Nanobody variants against bacterial ribosome-binding factor A

The binder covers a mostly helical surface of bacterial ribosome-binding factor A, where a proline, phenylalanines and aliphatic side chains lie among charged residues, with loops alongside. The binder is a 123-residue nanobody (VHH). All structures and binding outcomes here are computed rather than measured, so experiments could disagree with them.

Target sequence: MAVPRSLKVGDLLKHEISNIMLREIKDPRVKFSTITAVKVSNDLKNAWVYISVMAEEEEKASELQALNHAESFVRNLLKTRVTLKYIPHLEFRLDETLDYAEKIERLIDQIKKEDV

Starting binder sequence: EVQLVESGGGVVQPGGSLRLSCAASGFTLSRYEMYWYRQAAGIERELIAAISSSGNTKYVDSVKGRFTISRDNSENTMYLQMNSLRAEDTGLYYCARILKPDSLVLSESDYIWGQGTLVTVSS

Predicted complex (target, then binder):
Amino acid sequence: MAVPRSLKVGDLLKHEISNIMLREIKDPRVKFSTITAVKVSNDLKNAWVYISVMAEEEEKASELQALNHAESFVRNLLKTRVTLKYIPHLEFRLDETLDYAEKIERLIDQIKKEDV
Amino acid sequence: EVQLVESGGGVVQPGGSLRLSCAASGFTLSRYEMYWYRQAAGIERELIAAISSSGNTKYVDSVKGRFTISRDNSENTMYLQMNSLRAEDTGLYYCARILKPDSLVLSESDYIWGQGTLVTVSS
């Protein structure tokens, strides 16, 4: 079974955008964020970048607004890092699955500390 | 005029402690997410800690458990309590605020910086 090209491009972009966020972007809000998935449309023109952000809801919205305002900057950096014929347009979104798991872990940690 | 002024740096032995201060003027510190950075010789400034407007704190792994960021809203001042200091903590320490929160920070000119306070950890 051949892997769809949109999935291959998604994995490539996840790796490269993660490196851009780590090494090229100076924004401190991005430092505490992790890309959890990149999903690419079948026509390879659009990509949704899912981010786990360790912050309160207002802070998450501020970071996403800043990242989406800088879509062209990130996309231009990708042009120098990948050999794709067309770089998809990017939209940054919250990955809320990790937030749920972290809430559960914090609750478990609180229960453990109360045994002392 | 918007300013940040760091103080409290000095020479300390390994395992020692220091408390840095960051006094803000020209804006209300608690309305903004605030950051501590440090800079060792020959290296770019490194983010080490953050405190949100709601008071939530975040730390990079290298300082987690040793450094504590806090603030006193009545004094418009942020603090960094540094414990269990190590030689690699030596550097110039800066506090910072993002100039425009709705824009991505791409360079050092997108911050408001203090002048820095020197911390030297040596035996």
């Amino acid at each position: 079974m051949a892997v769809p090209r949109s999935l291959k491009v998604g994995d490539l972009l996840k790796h490269e955008i993660s490196n851009i966020m780590l090494r090229e972007i100076k924004d401190p809000r991005v430092k505490f964020s992790t890309i959890t998935a990149v999903k690419v449309s079948n026509d390879l023109k659009n990509a949704w970048v899912y981010i786990s952000v360790m912050a309160e809801e207002e802070e998450k919205a501020s970071e996403l607004q800043a990242l989406n305002h800088a879509e062209s900057f990130v996309r231009n950096l990708l042009k120098t890092r990948v050999t794709l014929k067309y770089i998809p347009h990017l939209e940054f979104r919250l990955d809320e699955t990790l937030d749920y798991a972290e809430k559960i872990e914090r609750l478990i940690d609180q229960i453990k500390k109360e045994d002392v | 005029e918007v300013q940040l002024v760091e103080s409290g740096g000095g020479v300390v032995q390994p395992g020692g402690s220091l408390r840095l201060s960051c006094a803000a003027s020209g804006f209300t510190l608690s309305r903004y997410e605030m950051y501590w950075y440090r800079q060792a010789a020959g290296i770019e400034r490194e983010l080490i800690a953050a405190i949100s407007s709601s008071g939530n704190t975040k730390y990079v792994d290298s300082v987690k458990g040793r450094f504590t960021i806090s603030r006193d809203n009545s004094e418009n001042t942020m603090y960094l309590q540094m414990n269990s200091l190590r030689a690699e903590d030596t550097g110039l320490y800066y506090c910072a605020r993002i100039l425009k929160p709705d824009s991505l920070v791409l360079s050092e000119s997108d911050y408001i910086w203090g002048q820095g306070t020197l911390v030297t950890v040596s035996s």

Numbering runs sequentially along each chain and follows no antibody scheme. At the start, the binder's CDR3 loop lies against target residues Ile25 to Arg29 and the helix bearing Ala66 and Phe73, while CDR2 meets target Phe32, Glu56 and Glu59. Every replacement is in the binder, and each mutant is compared with the template, meaning the best design so far.

1. Leu106→Tyr, when placed in the starting template, favorably shifts predicted binding. This CDR3 position rests against target Phe73 with either side chain, and binder Asp102 gains a contact with target Gln65. An aromatic ring plausibly offers the phenylalanine a broader surface than leucine does. Tyr106 is carried forward.

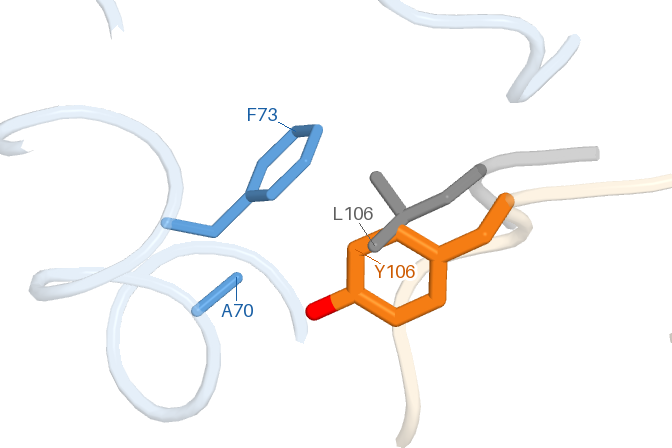
Leu106→Tyr beside target Ala70 and Phe73, with the old side chain in gray, the new one in orange and target residues in blue. The close-ups each come from a single predicted structure, whose polar contacts are dashed; only those that persist from model to model count as bonds in the text.

2. By the model's reckoning, the Leu104→Ile mutant is a weaker binder than the template. Both isomers, in CDR3, touch target Ile25, Asp27, Ala66, Leu67 and Ala70. Elsewhere, binder Lys58 loses a hydrogen bond to the target Met54 backbone, and binder Asp102 leaves target Gln65. Branching closer to the backbone may seat the loop differently, although the local contacts show no difference. Leu104 stays.

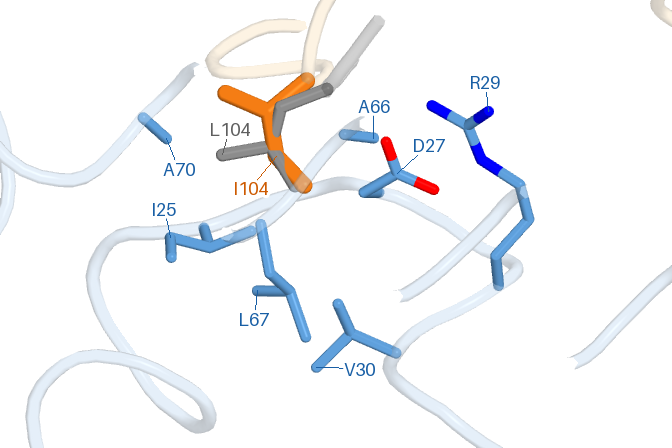
Leu104→Ile among target Ile25, Asp27, Ala66, Leu67 and Ala70.

3. For predicted binding, Pro101→Trp + Tyr106→Trp is strongly detrimental. In the template, the backbone of binder Pro101 hydrogen-bonds to target Arg29, and binder Tyr106 lies on target Phe73. The mutant has no reliable placement on the target, so its contacts cannot be read. Two bulky indoles may be more than CDR3 can accommodate, but neither can be blamed alone. The template is unchanged.

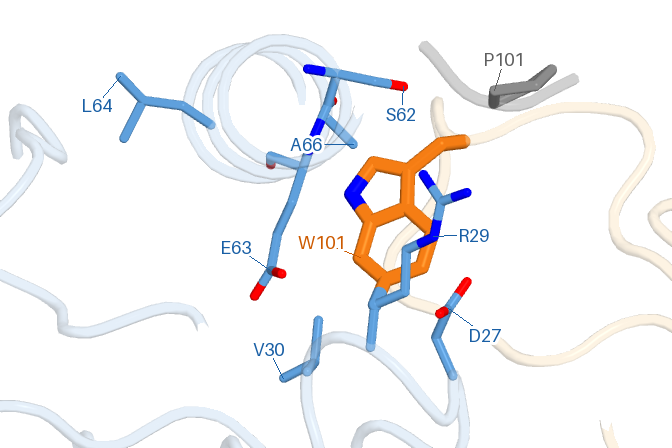
Pro101→Trp with target Asp27, Arg29, Ser62, Glu63 and Ala66.

4. Note on Glu33→Lys: it weakens predicted affinity. Binder Glu33, in CDR1, sits close to the like charge of target Glu59. Lysine instead lies against Glu59, forms a salt bridge with target Glu63 and hydrogen-bonds to the target Met54 backbone. These contacts look favorable and do not explain the result, a reminder that an attractive charge pair need not improve the whole complex. Glu33 stays.

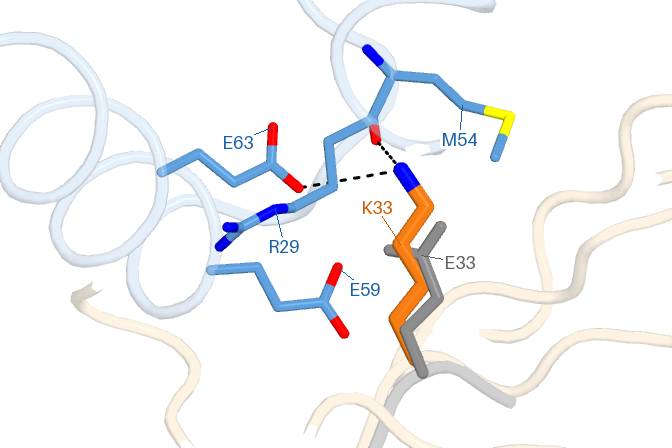
Glu33→Lys with target Arg29, Met54, Glu59 and Glu63.

5. Per the computation, Glu33→Gly + Lys58→Tyr appears to compromise binding severely. In the template, Lys58 of CDR2 touches target Phe32 and bonds to the Met54 backbone. The mutant sits differently, with its Tyr58 against target Leu107 and Ile111 and its Gly33 backbone bonded to target Asp115. Binder Leu104 loses target Ile25 and Leu67, and binder Asp102 loses a backbone hydrogen bond to target His69. The new contacts apparently fail to make up for the old, and the two replacements cannot be judged separately. Neither is kept.

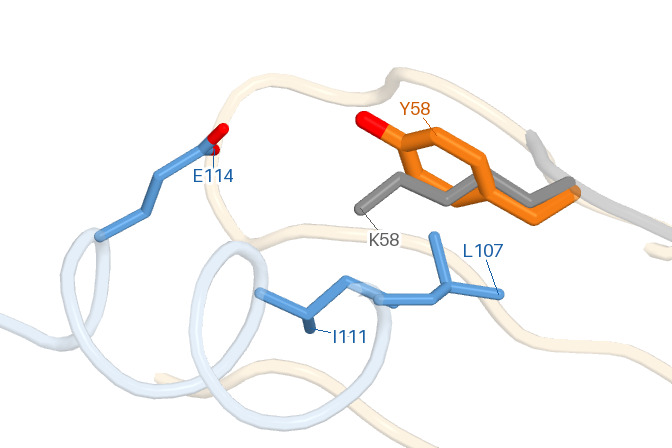
Lys58→Tyr with target Leu107, Ile111 and Glu114, the old binder laid onto the new pose.

6. The modeling suggests that Val105→His, versus the template, greatly loosens binding. Binder Val105, in CDR3, nestles against target Lys26, Asp27 and Pro28 while its backbone hydrogen-bonds to Asp27. With histidine, no dependable bound arrangement emerges. A larger ring probably prevents the close approach that those backbone bonds require. Val105 stays.

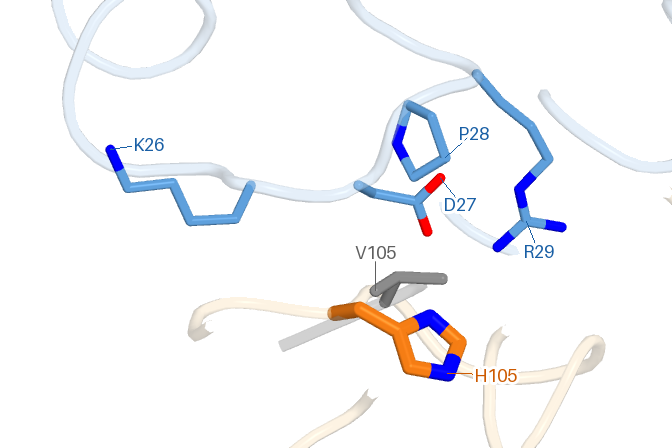
Val105→His with target Lys26, Asp27, Pro28 and Arg29.

7. Pro101→Glu, when placed in the template, unfavorably shifts predicted binding. The backbone hydrogen bond from this CDR3 position to target Arg29 survives, but binder Asp102 no longer touches target Gln65. Glutamate gains no salt bridge despite the nearby arginine. Proline's value may lie in restricting the shape of the loop, and it is retained.

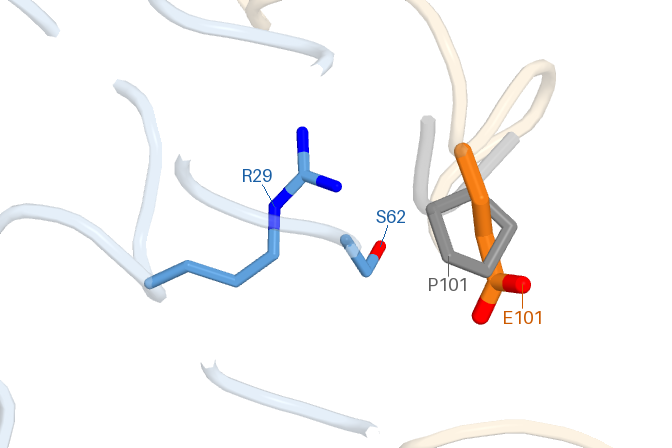
Pro101→Glu beside target Arg29 and Ser62.

8. By the model's reckoning, the Tyr106→Val mutant binds more weakly than the template. Valine still reaches target Phe73, but a short aliphatic side chain presumably covers less of the ring. This agrees with the first mutant: leucine, valine and tyrosine all make the contact, and the predictions prefer tyrosine, which stays.

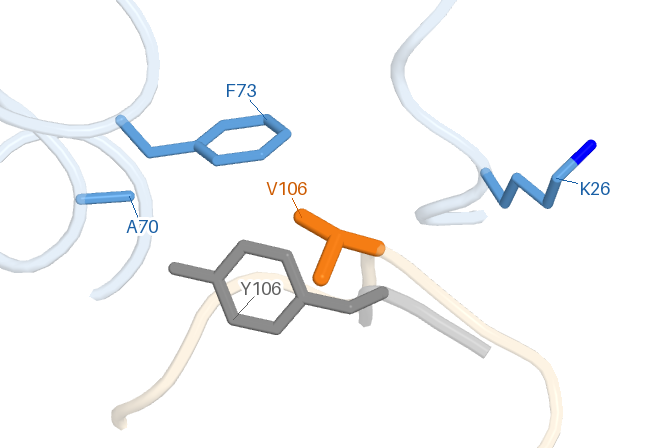
Tyr106→Val with target Lys26, Ala70 and Phe73.

9. For predicted binding, Ser52→Thr + Asn56→Lys is beneficial. Both positions are in CDR2. Ser52 rests on target Glu59, whereas threonine only grazes target Met54, Ala55 and Glu59. Binder position 56 trades a hydrogen bond to target Glu56 for a salt bridge with target Glu102. The charge pair is a plausible source of the gain, but neither replacement is tested alone. Both enter the template.

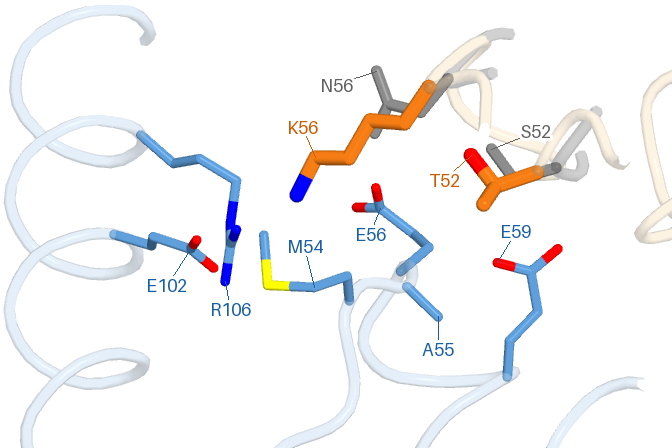
Ser52→Thr + Asn56→Lys with target Met54, Ala55, Glu56, Glu59, Glu102 and Arg106.

10. Note on Ser54→Leu: it improves predicted affinity. This CDR2 serine both touches and hydrogen-bonds to target Glu56. Leucine keeps only the packing, but binder Thr52 now contacts that glutamate and supplies a hydrogen bond. Binder Asp102 loses its backbone bond to target His69. Leucine may cover the nonpolar stem of the glutamate while threonine takes over the polar role. Leu54 is carried forward.

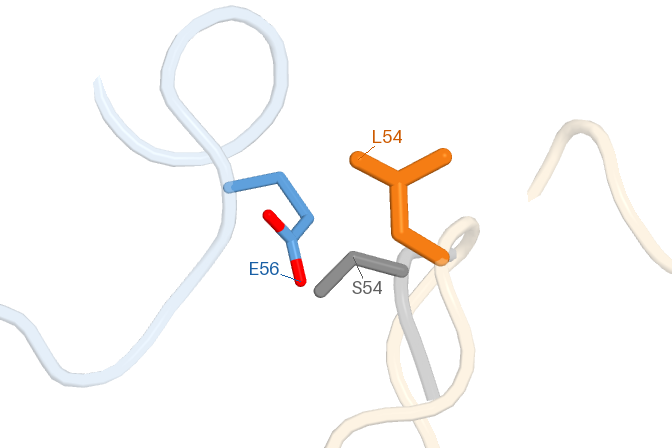
Ser54→Leu beside target Glu56.

11. Per the computation, Leu104→Gly appears to compromise binding severely. In the current template, the leucine fits against target Ile25, Asp27, Leu67, Ala70 and Phe73, while glycine merely brushes target Asp27, Arg29 and His69. Binder Thr52 also loses its hold on target Glu56, and binder Glu33 comes near the like charge of target Glu63. Removing the side chain likely leaves a largely hydrophobic patch uncovered and makes the loop more flexible. Leu104 stays.

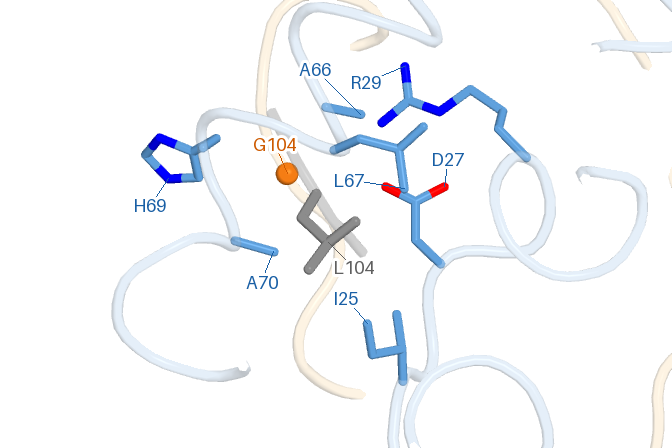
Leu104→Gly among target Ile25, Asp27, Arg29, Leu67, His69 and Ala70.

12. The modeling suggests that Ser103→Pro + Tyr106→Leu, versus the template, greatly loosens binding. The template's Ser103 backbone bonds to target Arg29 and its Tyr106 meets target Phe73, but the mutant cannot be placed with any certainty. Leucine at 106 has already ranked below tyrosine, and proline could distort the CDR3 backbone, though the share of each is unknown. Neither is kept.

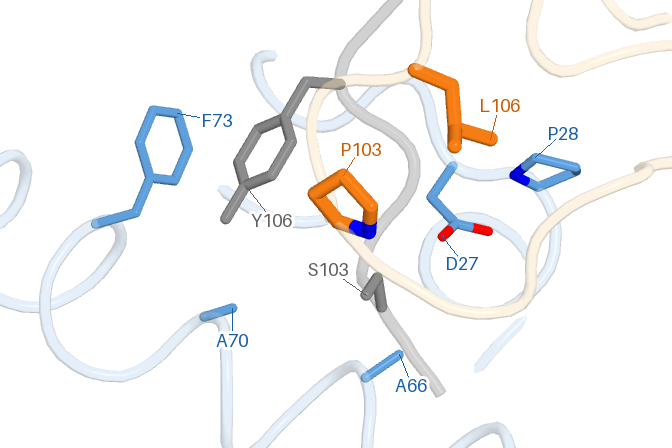
Ser103→Pro + Tyr106→Leu with target Asp27, Pro28, Ala66, Ala70 and Phe73.

13. Lys58→Asn, when placed in the template, shifts predicted binding unfavorably. The lysine lies along target Phe32 and Met54 and hydrogen-bonds to the Met54 backbone. Asparagine retains only the Phe32 contact, and binder Thr52 loses its packing against target Glu56. Lysine seems to suit this spot because its long hydrocarbon stem covers nonpolar residues while its amine reaches a backbone carbonyl. Lys58 stays.

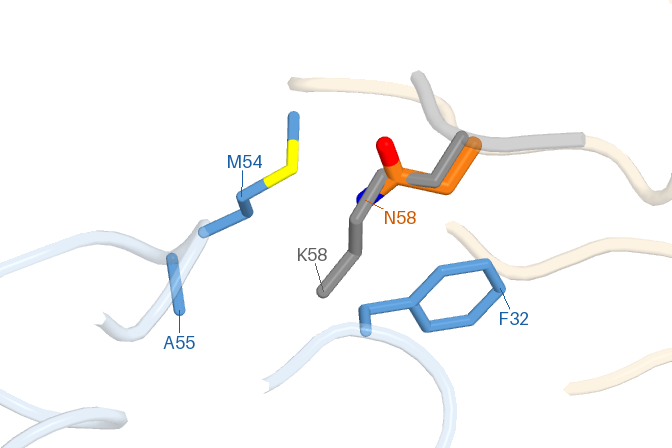
Lys58→Asn with target Phe32, Met54 and Ala55.

14. By the model's reckoning, the Tyr35→Ser mutant is a far weaker binder than the template. Binder Tyr35, in CDR1, presses against target Pro28, and the serine mutant yields no trustworthy complex. Aromatic rings pair well with proline rings, and serine is probably too small to supply that surface. Tyr35 stays.

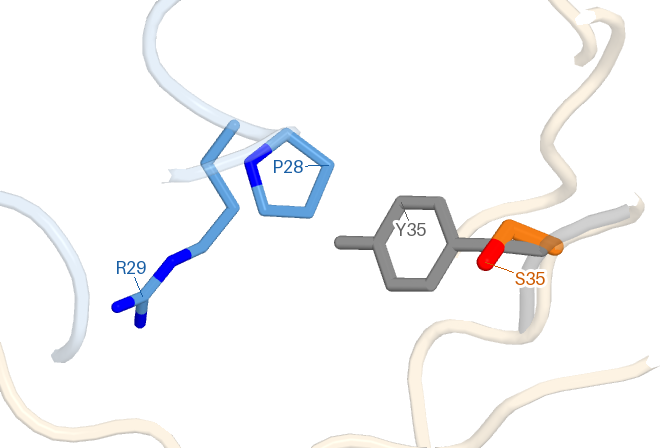
Tyr35→Ser with target Pro28 and Arg29, the mutant laid onto the earlier design's pose.

15. For predicted binding, Ile98→Gln is strongly detrimental. This CDR3 isoleucine sits against target Pro28 and Arg29, and glutamine exchanges that packing for a hydrogen bond to target Asp27. Binder Thr52 moves from target Glu56 to Glu59, binder Leu104 trades target Phe73 for Ala66, and binder Val105 gains a backbone bond to target Lys26. The added hydrogen bonds apparently cannot replace nonpolar cover over the proline. Ile98 stays.

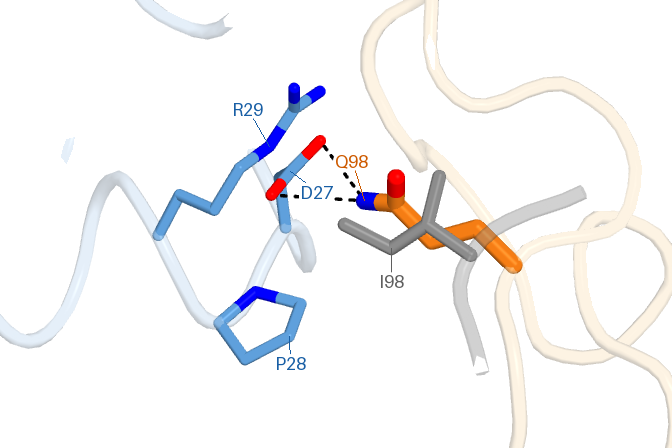
Ile98→Gln with target Asp27, Pro28 and Arg29.

16. The modeling suggests that Val105→Tyr greatly loosens binding relative to the template. Valine contacts target Asp27 and Pro28, with backbone hydrogen bonds to Asp27, whereas the tyrosine mutant finds no convincing position. Histidine behaves the same way, so the likely constraint is space, with little room for a ring where the two backbones meet. Val105 is retained.

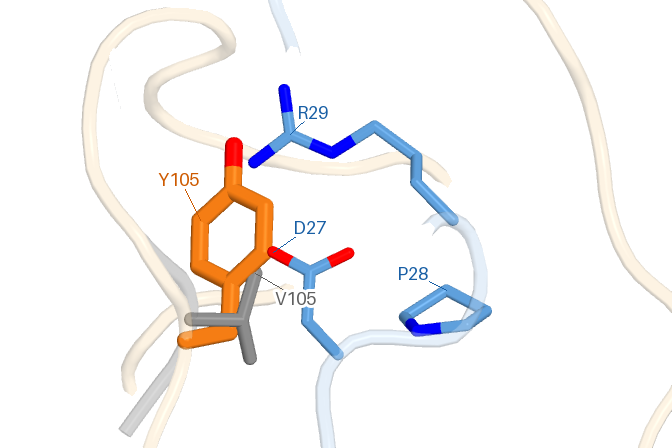
Val105→Tyr with target Asp27, Pro28 and Arg29.

17. Note on Leu54→Ile: it weakens predicted affinity. Either isomer touches target Glu56, but with isoleucine, binder Thr52 loses both its hydrogen bond and its packing there, and binder Leu104 loses target Phe73. Those Thr52 contacts are also absent with serine at 54, suggesting that leucine helps through its particular shape more than through hydrophobicity alone. Leu54 stays.

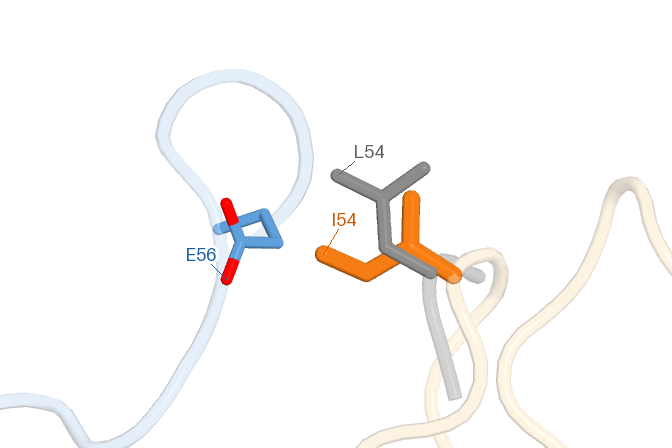
Leu54→Ile beside target Glu56.

18. Per the computation, Leu29→Phe appears to boost binding. Neither side chain at this CDR1 position makes lasting contact with the target. Elsewhere, binder Ala50 now meets target Phe32 and binder Asp102 hydrogen-bonds to target Ser62, although binder Lys56 approaches the like charge of target Arg106. The effect is presumably indirect, perhaps through packing within the nanobody that adjusts its loops. Phe29 is kept.

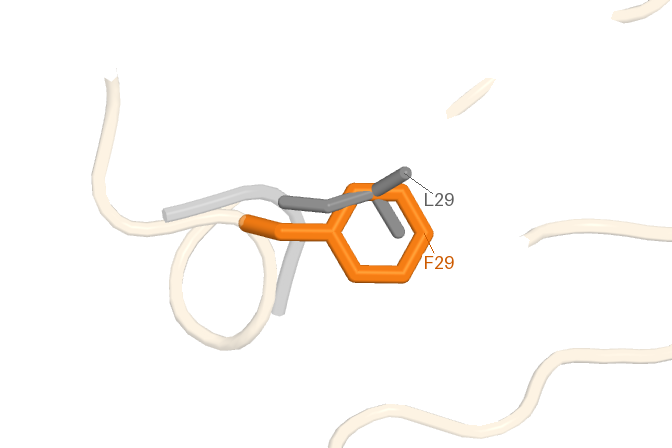
Leu29→Phe, with no target residue close enough to be drawn.

The best design overall carries Leu29→Phe + Ser52→Thr + Ser54→Leu + Asn56→Lys + Leu106→Tyr. Its predicted binding ranks far above that of the start, and its interface is modeled with confidence.

Final binder sequence: EVQLVESGGGVVQPGGSLRLSCAASGFTFSRYEMYWYRQAAGIERELIAAITSLGKTKYVDSVKGRFTISRDNSENTMYLQMNSLRAEDTGLYYCARILKPDSLVYSESDYIWGQGTLVTVSS

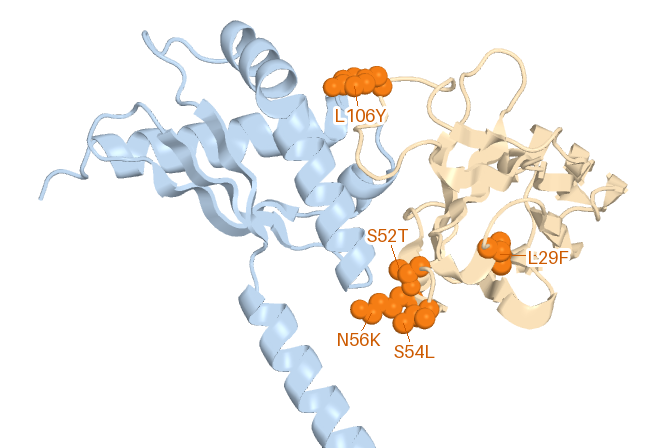
The whole final complex, with the target in pale blue, the binder in pale orange and the side chains that differ from the start as orange spheres.

The predictions favor a binder that surrounds target Pro28 and covers the neighboring hydrophobic patch of Ile25, Leu67, Ala70 and Phe73. On the binder, that means aromatic Tyr35, nonpolar Ile98, a compact Val105 whose backbone can reach target Asp27, and leucine at 104, preferred even over its isomer. Every large predicted loss from a single replacement falls at one of these positions. Nearby, the model favors tyrosine at binder position 106, against target Phe73, and proline at 101.

In CDR2, the predictions favor the long Lys58 across target Phe32 and Met54, and Leu54 against target Glu56. Binder Thr52 and Lys56 are supported only as a pair, and the salt bridge to target Glu102 is absent from the final interface. Away from the contact surface, phenylalanine is preferred over leucine at binder position 29.

The changes to avoid, by these predictions, are rings at binder position 105, drastic shortening at 35 or 104, a polar side chain at 98, and isoleucine in place of leucine at 54 or 104. Reversing the charge at binder position 33 is also disfavored, despite the salt bridge it adds. On this surface, the model favors preserving close, well-shaped packing over adding polar contacts.